Q: How can a small protein grip a site that combines a strand's polar backbone, greasy side chains and scattered charges? The target is an Asp23/Gls24 family protein from Micromonospora.

Target: MTTRPSTGTNPGTGLATGTTGSERRPGDAADVARIAVQAASLVPGVSVVRPAAVRLDDRSVGLDLHLITWYGHSVPTIAETVRAVVADRVTAQTGLTVAVVTVTVDDLLVPGVDGPGAGTAAPEDG

Starting minibinder: SNPPSNLTEVKLRVKGIVITVYFQNEEDDKEAQRLYIKLKKMSKEEAMKSAKDFLAKLEARNA

Modelled complex:
């Protein structure tokens, strides 16, 4: 890469795999939140995942998730799936014990009614 | 009945009304979603009455 090779510290890129998620610090809460939101976003029926609230404890983490889901998708099923996937992903990637995942669905969106406002608007082009 | 520790509290907002429900089964879920769509088409006063009636029905059925 340019003229500056790694100096006396081994130039390798030994950060590919290593001790991740071992240290608990403010950055860990942000990482947990990011993992949680990404996992929840993959669940079918979820439209929006709001930023997760994370509470880190000595041995565990508590998560509060807020979702907006699509009409016609089972809310209880989405909630169970989100909780399970989020807990699994967070534990797998951080090693923390997930004590609780609280899921709240803040809204339901109806395709063609809420997104573009079609159901209540005057002629959209007119 | 008591919600399991894993049950989801659902808040459905329409016309400034927040409906909070705990779902035990898919039937209640489908009913709540169908009601939600109807509430969007009602006046605020009608929506409040319908939401209250629905919540009372769920409480009676799940108690």
């Amino acid at each position: 890469m340019t003229t500056r090779p790694s100096t006396g510290t081994n130039p390798g890129t030994g950060l590919a795999t290593g001790t991740t998620g071992s240290e608990r610090r403010p950055g860990d809460a942000a990482d947990v939140a990011r993992i949680a939101v990404q996992a929840a976003s993959l669940v079918p029926g979820v439209s929006v995942v709001r930023p997760a609230a994370v509470r880190l404890d000595d041995r565990s983490v508590g998560l509060d998730l807020h979702l907006i889901t699509w009409y016609g998708h089972s809310v209880p099923t989405i909630a169970e799936t989100v909780r399970a996937v989020v807990a699994d992903r967070v534990t797998a990637q951080t090693g923390l014990t997930v004590a609780v995942v609280t899921v709240t669905v803040d809204d339901l969106l109806v395709p063609g009614v809420d997104g573009p406002g079609a159901g209540t608007a005057a002629p959209e082009d007119g | 009945s008591n919600p399991p520790s894993n049950l989801t509290e659902v808040k459905l907002r329409v016309k400034g009304i927040v409906i909070t429900v705990y779902f035990q089964n898919e039937e209640d879920d489908k009913e709540a979603q169908r009601l939600y769509i109807k509430l969007k088409k009602m006046s605020k006063e009608e929506a409040m009455k319908s939401a209250k009636d629905f919540l009372a029905k769920l409480e009676a059925r799940n108690a």

A: It has to cover the hydrophobic groups while replacing the hydrogen bonds that polar groups make with water. All structures and binding effects here are computed, not measured. Mutations are always in the binder, and residues numbered above 63 are the target's.

Q: The first candidate is N25V+D29N. Asn25 has no steady contact; Asp29 hydrogen-bonds to the target's Val75 backbone and touches Pro76. Does association weaken or strengthen?

A: It is predicted to weaken, and no reliable complex emerges. Asp29's carboxylate may suit that backbone better than an amide, though either mutation could be responsible.

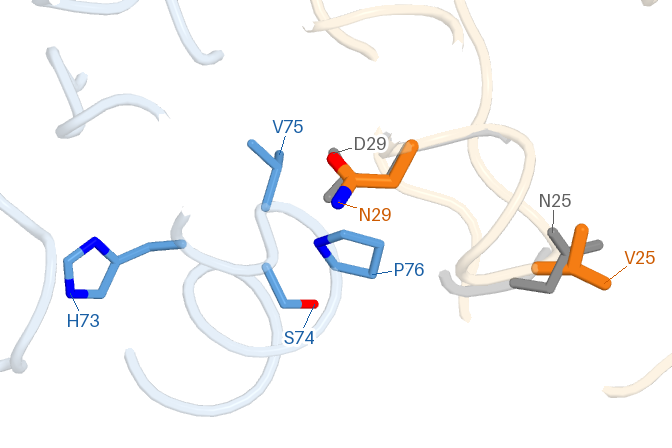
D29N and N25V near target Val75 and Pro76, with old side chains gray, new ones orange and target residues blue. Each close-up shows one of several predicted models, with close polar atoms joined by dashes; a bond that most other predictions lack is treated as absent in the text.

Q: Classify K11L+Q33R. Lys11 touches target Thr104 and pairs backbones with Val105; Gln33 contacts Tyr71 and Leu108 and hydrogen-bonds to the Gly72 and His73 backbone.

A: Affinity-reducing, by prediction. The binder's placement becomes uncertain, perhaps because arginine is too long for Gln33's niche.

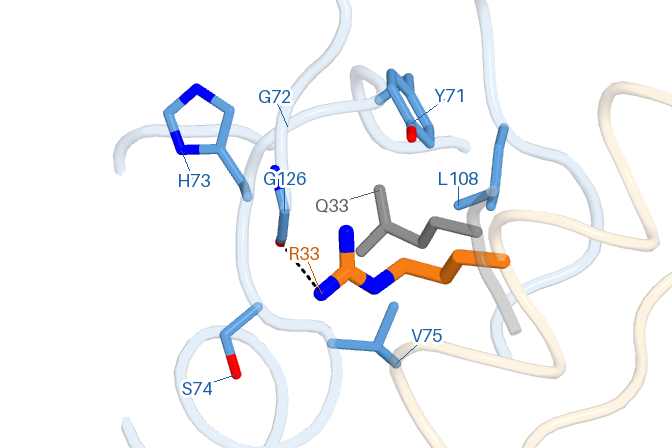
Q33R beside target Tyr71, Gly72, His73 and Leu108.

Q: N6D+K11P changes Lys11 again, plus Asn6, whose backbone bonds to target Arg83. Weaker or stronger than the running best?

A: Weaker, the model suggests, with no dependable pose. Proline lacks a backbone NH, which could disrupt strand pairing.

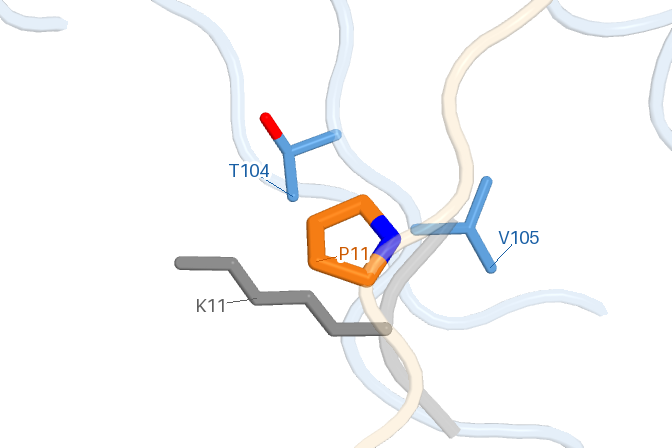
K11P opposite target Thr104 and Val105.

Q: Keep or drop F23Y+A51V? Phe23 rests on target Val75 and Pro76; Ala51 has no regular partner.

A: Either way; predicted binding hardly shifts, so the starting design stays. Tyr23 keeps Pro76, loses Val75 and hydrogen-bonds to Glu80, possibly an even trade.

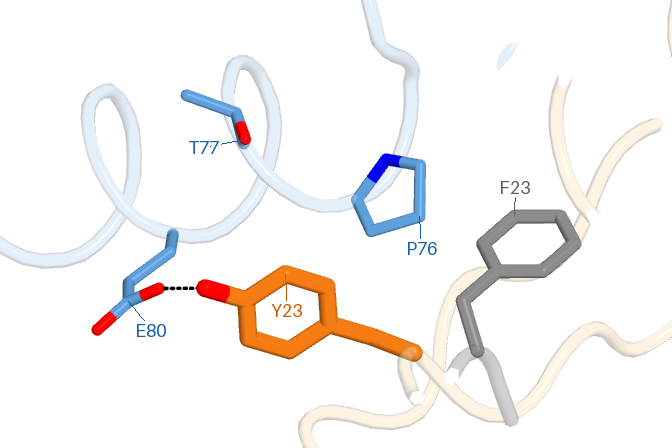
F23Y near target Pro76 and Glu80, with the old binder overlaid on the new pose.

Q: E9D+F23M replaces that ring and Glu9, which grazes target residues Val103 to Val105. Does association weaken or strengthen?

A: Neither, as modelled. Asp9 pairs backbones with Val105, while Met23 only brushes Val75 and Pro76. Gain and loss may cancel.

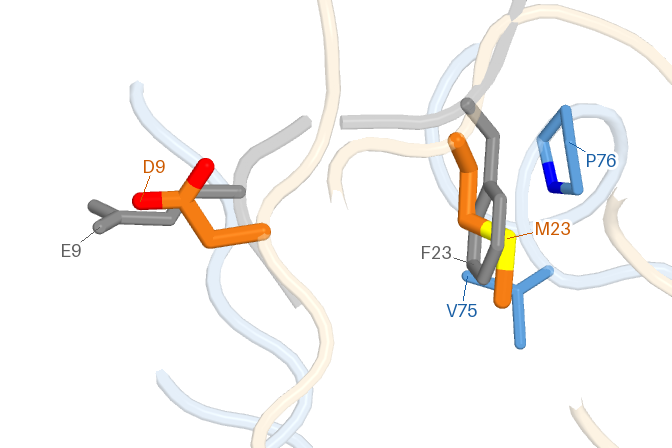
E9D and F23M, with target Val75 and Pro76.

Q: How would you classify L12I+R34K? Leu12 contacts target Leu108, and Arg34 skims Tyr71.

A: Neutral in the predictions. Lys34 remains marginal and Ile12 loses steady contact, suggesting Leu12's packing contributes little here.

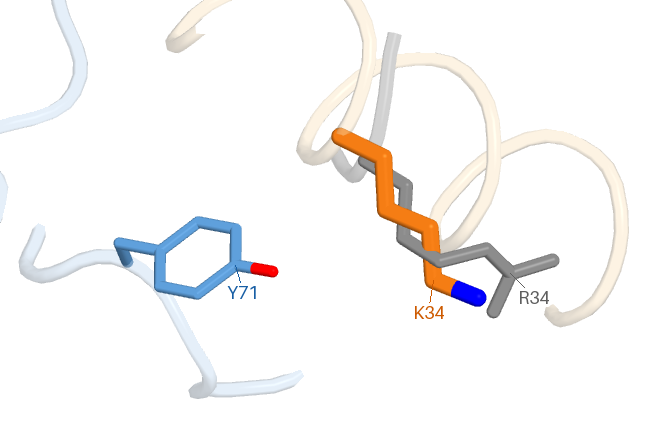
R34K beside target Tyr71.

Q: Would K11Q+F23I, at the contacts with target Thr104, Val105, Val75 and Pro76, bind weaker or stronger?

A: Probably neither; computed binding is roughly equal. Gln11 retains its backbone pairing and adds Asp106, perhaps offsetting the Val75 packing lost at binder positions 23 and 10.

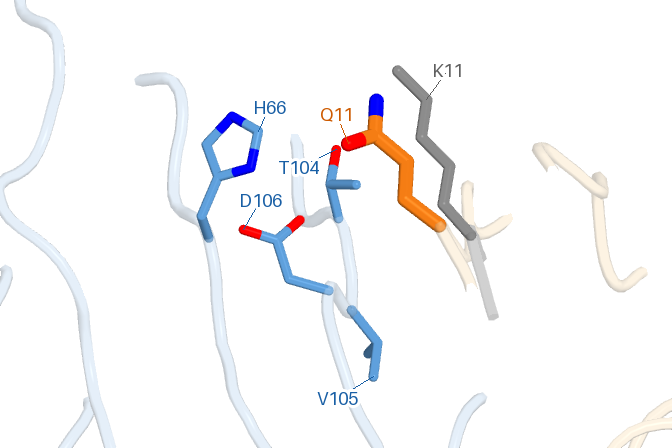
K11Q with target Thr104, Val105 and Asp106.

Q: Keep or drop Y36I+I37L? In the binder's first helix, Tyr36 hydrogen-bonds to target Asp107 and touches Leu108; Ile37 lies against Tyr71 and Val110.

A: Keep it; predicted binding improves greatly, making this the running best. Both positions retain their hydrophobic partners, while tyrosine's hydrogen bond goes. The binder shifts, bringing its Thr8 against Pro76 and into a hydrogen bond with Glu80. The reshaped helix face may seat better, but neither mutation can be credited alone.

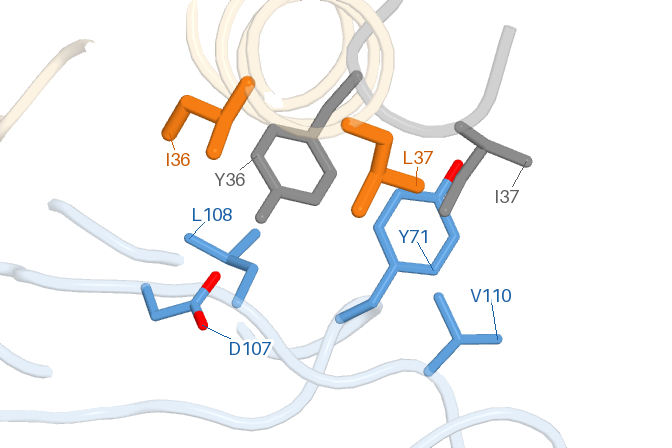
Y36I and I37L with target Tyr71, Asp107, Leu108 and Val110.

Q: Glu9's backbone now bonds to target Arg83. Does E9L weaken or strengthen association?

A: It weakens it sharply in the model. Leu9 merely grazes Val103, and Thr8 loses Pro76 and Glu80. An acid near Arg83 may help hold the strand in this pose.

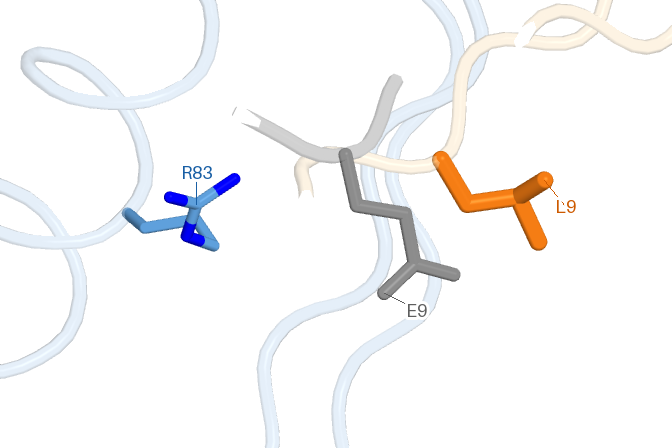
E9L near target Arg83.

Q: Classify Q33M. Gln33 still bonds to the target's loop backbone, amid Tyr71, Val75 and Leu108.

A: Strongly affinity-reducing, as computed, with no convincing complex. Methionine is similar in size but lacks the amide, so those hydrogen bonds probably matter.

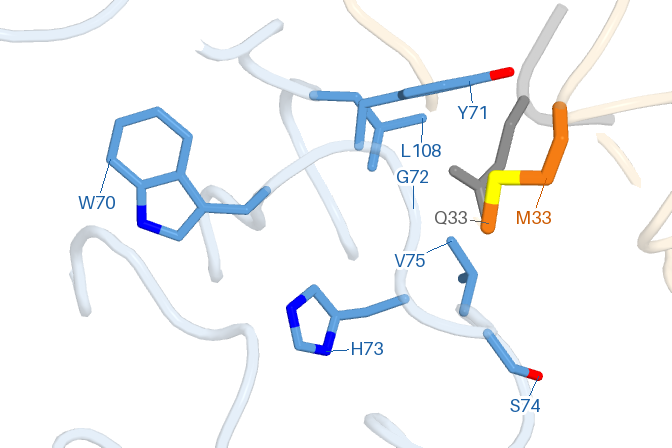
Q33M beside target Tyr71, Gly72 and His73.

Q: Q33Y+K40M changes that glutamine and Lys40, which forms a salt bridge with target Asp107 and bonds to Leu108's backbone. Weaker or stronger?

A: Much weaker is the expectation. The binder cannot be placed reliably, plausibly because both polar anchors are gone.

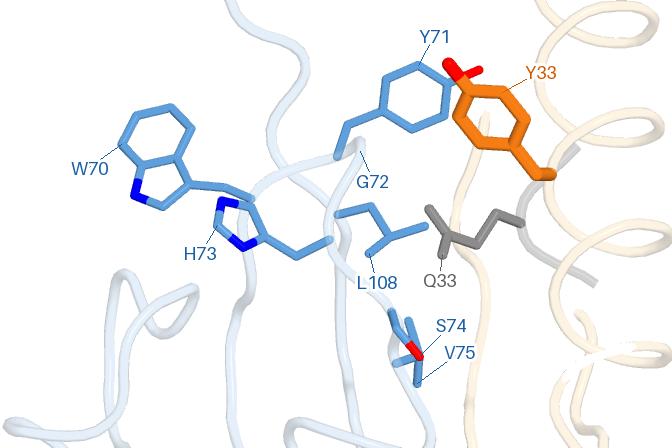
Q33Y among target Tyr71, His73, Val75 and Leu108.

Q: Would you keep or drop K40Y, changing only that partner of Asp107?

A: Drop it; predicted binding suffers badly. Tyr40 lies on target Val110 and Val113, the pose moves, and Thr8 loses its partners. The new packing apparently cannot replace lysine's polar bonds.

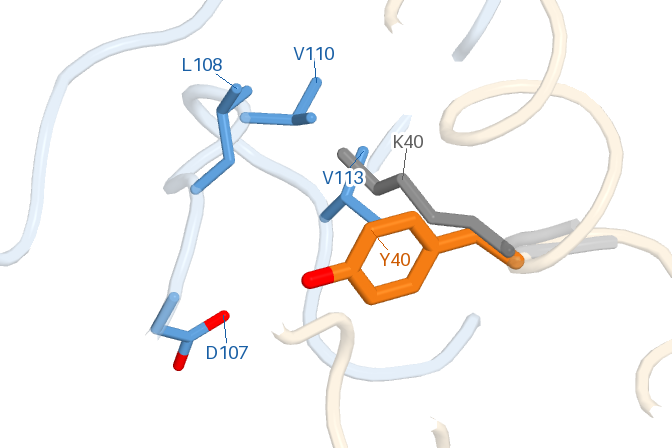
K40Y with target Asp107, Val110 and Val113, the old binder overlaid on the new pose.

Q: L37F+K40L replaces the same lysine and Leu37, which touches target Tyr71 and Val110. Does association weaken or strengthen?

A: Modelled association weakens greatly, leaving no trustworthy pose. Losing lysine could suffice, so phenylalanine's effect is unclear.

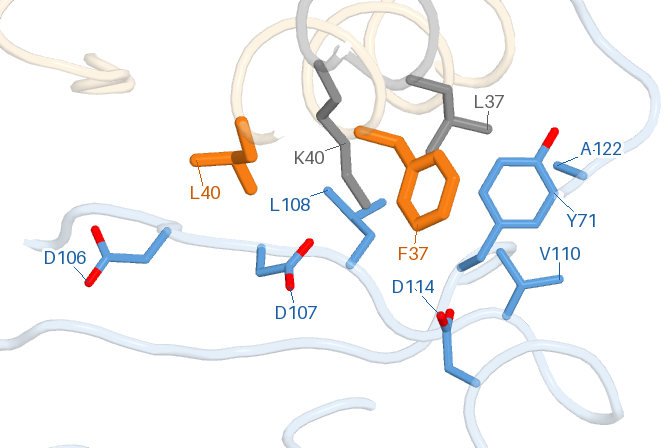
L37F and K40L near target Tyr71, Asp107 and Val110.

Q: Classify L7G+K11N. Leu7, in a loop, has no lasting contact; Lys11 touches target Thr102 and Thr104 and pairs backbones with Val103 and Val105.

A: Affinity-enhancing by prediction, so it becomes the running best. Asn11 preserves the pairing and adds a hydrogen bond to Thr104. A short amide may suit that hydroxyl, though glycine's flexibility could also contribute.

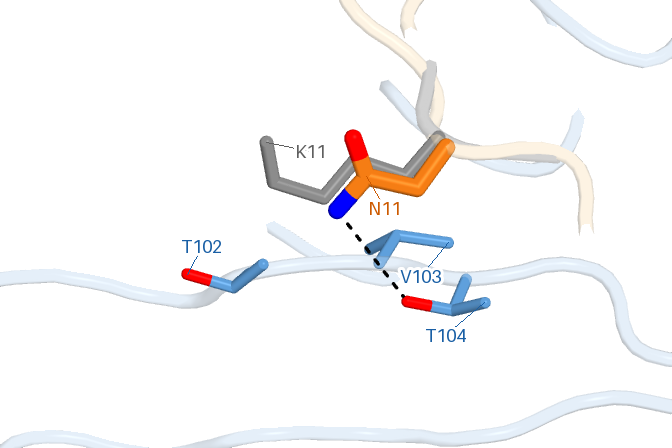
K11N opposite target Thr102, Val103 and Thr104.

Q: Would E9Q+N11Y, altering the partners of target Arg83 and Thr104, bind weaker or stronger?

A: Far weaker, the predictions say. Tyr11 still touches Thr104, but in a shifted pose the bonds to Arg83, Val103 and Thr104 vanish, along with Thr8's contacts. Gln9 now pairs with Val105, suggesting the strand has slipped.

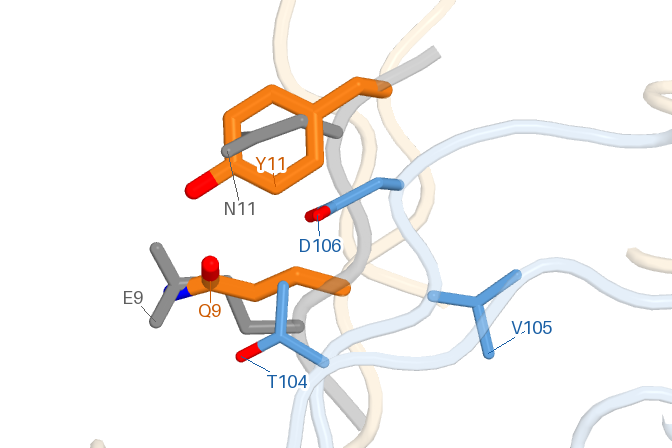
E9Q and N11Y with target Thr104, Val105 and Asp106, the old binder overlaid on the new pose.

Q: Keep or drop F23A+D29Y? Phe23 covers target Val75 and Pro76; Asp29 touches Ser74 and Pro76 and bonds to Val75's backbone.

A: Drop it; computed binding falls steeply, and no clear arrangement emerges. Alanine probably removes packing, while tyrosine may crowd the start of the target's helix.

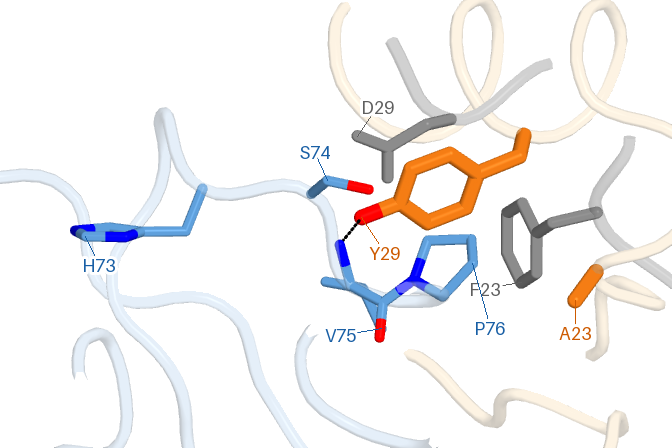
F23A and D29Y near target Ser74, Val75 and Pro76.

Q: Leu39, in the first helix, makes no steady target contact. Does L39A weaken or strengthen association?

A: It is predicted to strengthen it, and becomes the running best. Ala39 makes no steady contact either, although binder Val10 regains packing against Ala79. The contacts don't explain how this comes about.

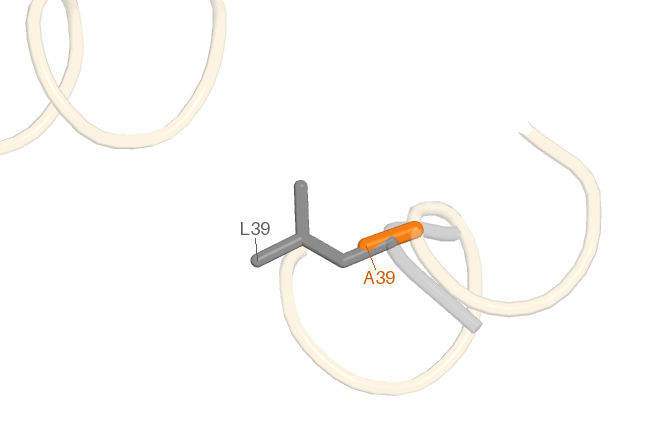
L39A, with no target residue close enough to draw.

Q: Classify E9K, which reverses the charge where the binder's backbone meets target Arg83.

A: Strongly affinity-reducing in the model. Lys9 scarcely reaches Arg83 and Thr8 loses Glu80, though Lys40 gains a salt bridge to Asp114. Repulsion may contribute, but uncharged leucine also fares badly, so losing the acid is the likelier shared cause.

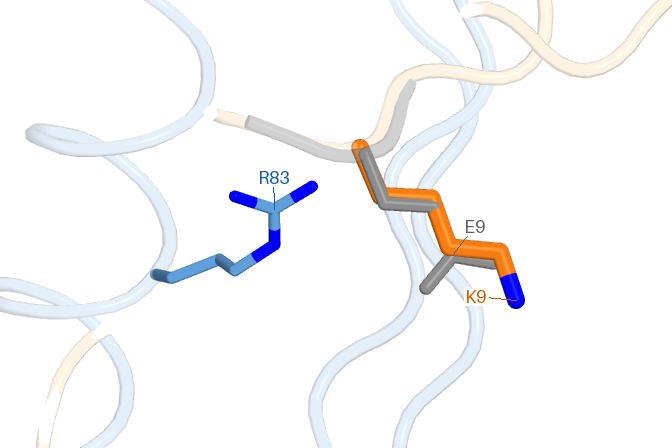
E9K near target Arg83.

Q: Which design is best overall?

A: The one carrying L7G+K11N+Y36I+I37L+L39A, predicted to bind far better than the start, with a confidently modelled interface.

Its sequence: SNPPSNGTEVNLRVKGIVITVYFQNEEDDKEAQRLILKAKKMSKEEAMKSAKDFLAKLEARNA

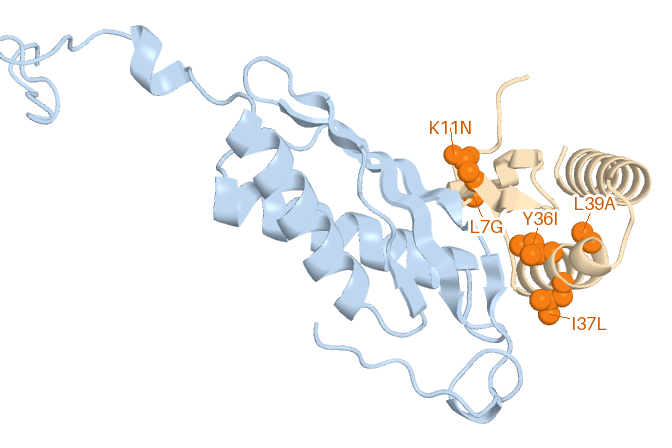
The final complex, with the target pale blue, the binder pale orange and side chains that differ from the start as orange spheres.

Q: What does this target want from a binder?

A: The predictions favor a strand whose backbone pairs with target Val103 and Val105, here through Asn11 and Arg13. Along it, Thr8 offers Glu80 a hydrogen bond, an acid at position 9 sits near Arg83, Asn11 meets Thr104, and Arg13 forms a salt bridge with Asp106.

On the helix, they favor Asp29 and Gln33 for the target's backbone from Gly72 to Val75, aliphatic Ile36 and Leu37 against Tyr71, Leu108 and Val110, a small residue at 39, and positive Lys40 for Asp107. Binder Val10 and Phe23 cover the patch around Val75, with position 23 appearing to tolerate other sizeable side chains.

They argue against replacing Asp29, Gln33 or Lys40, removing the acid at 9, or putting proline or bulky hydrophobic residues at 11, although the evidence at 11 and 29 comes only from paired mutations.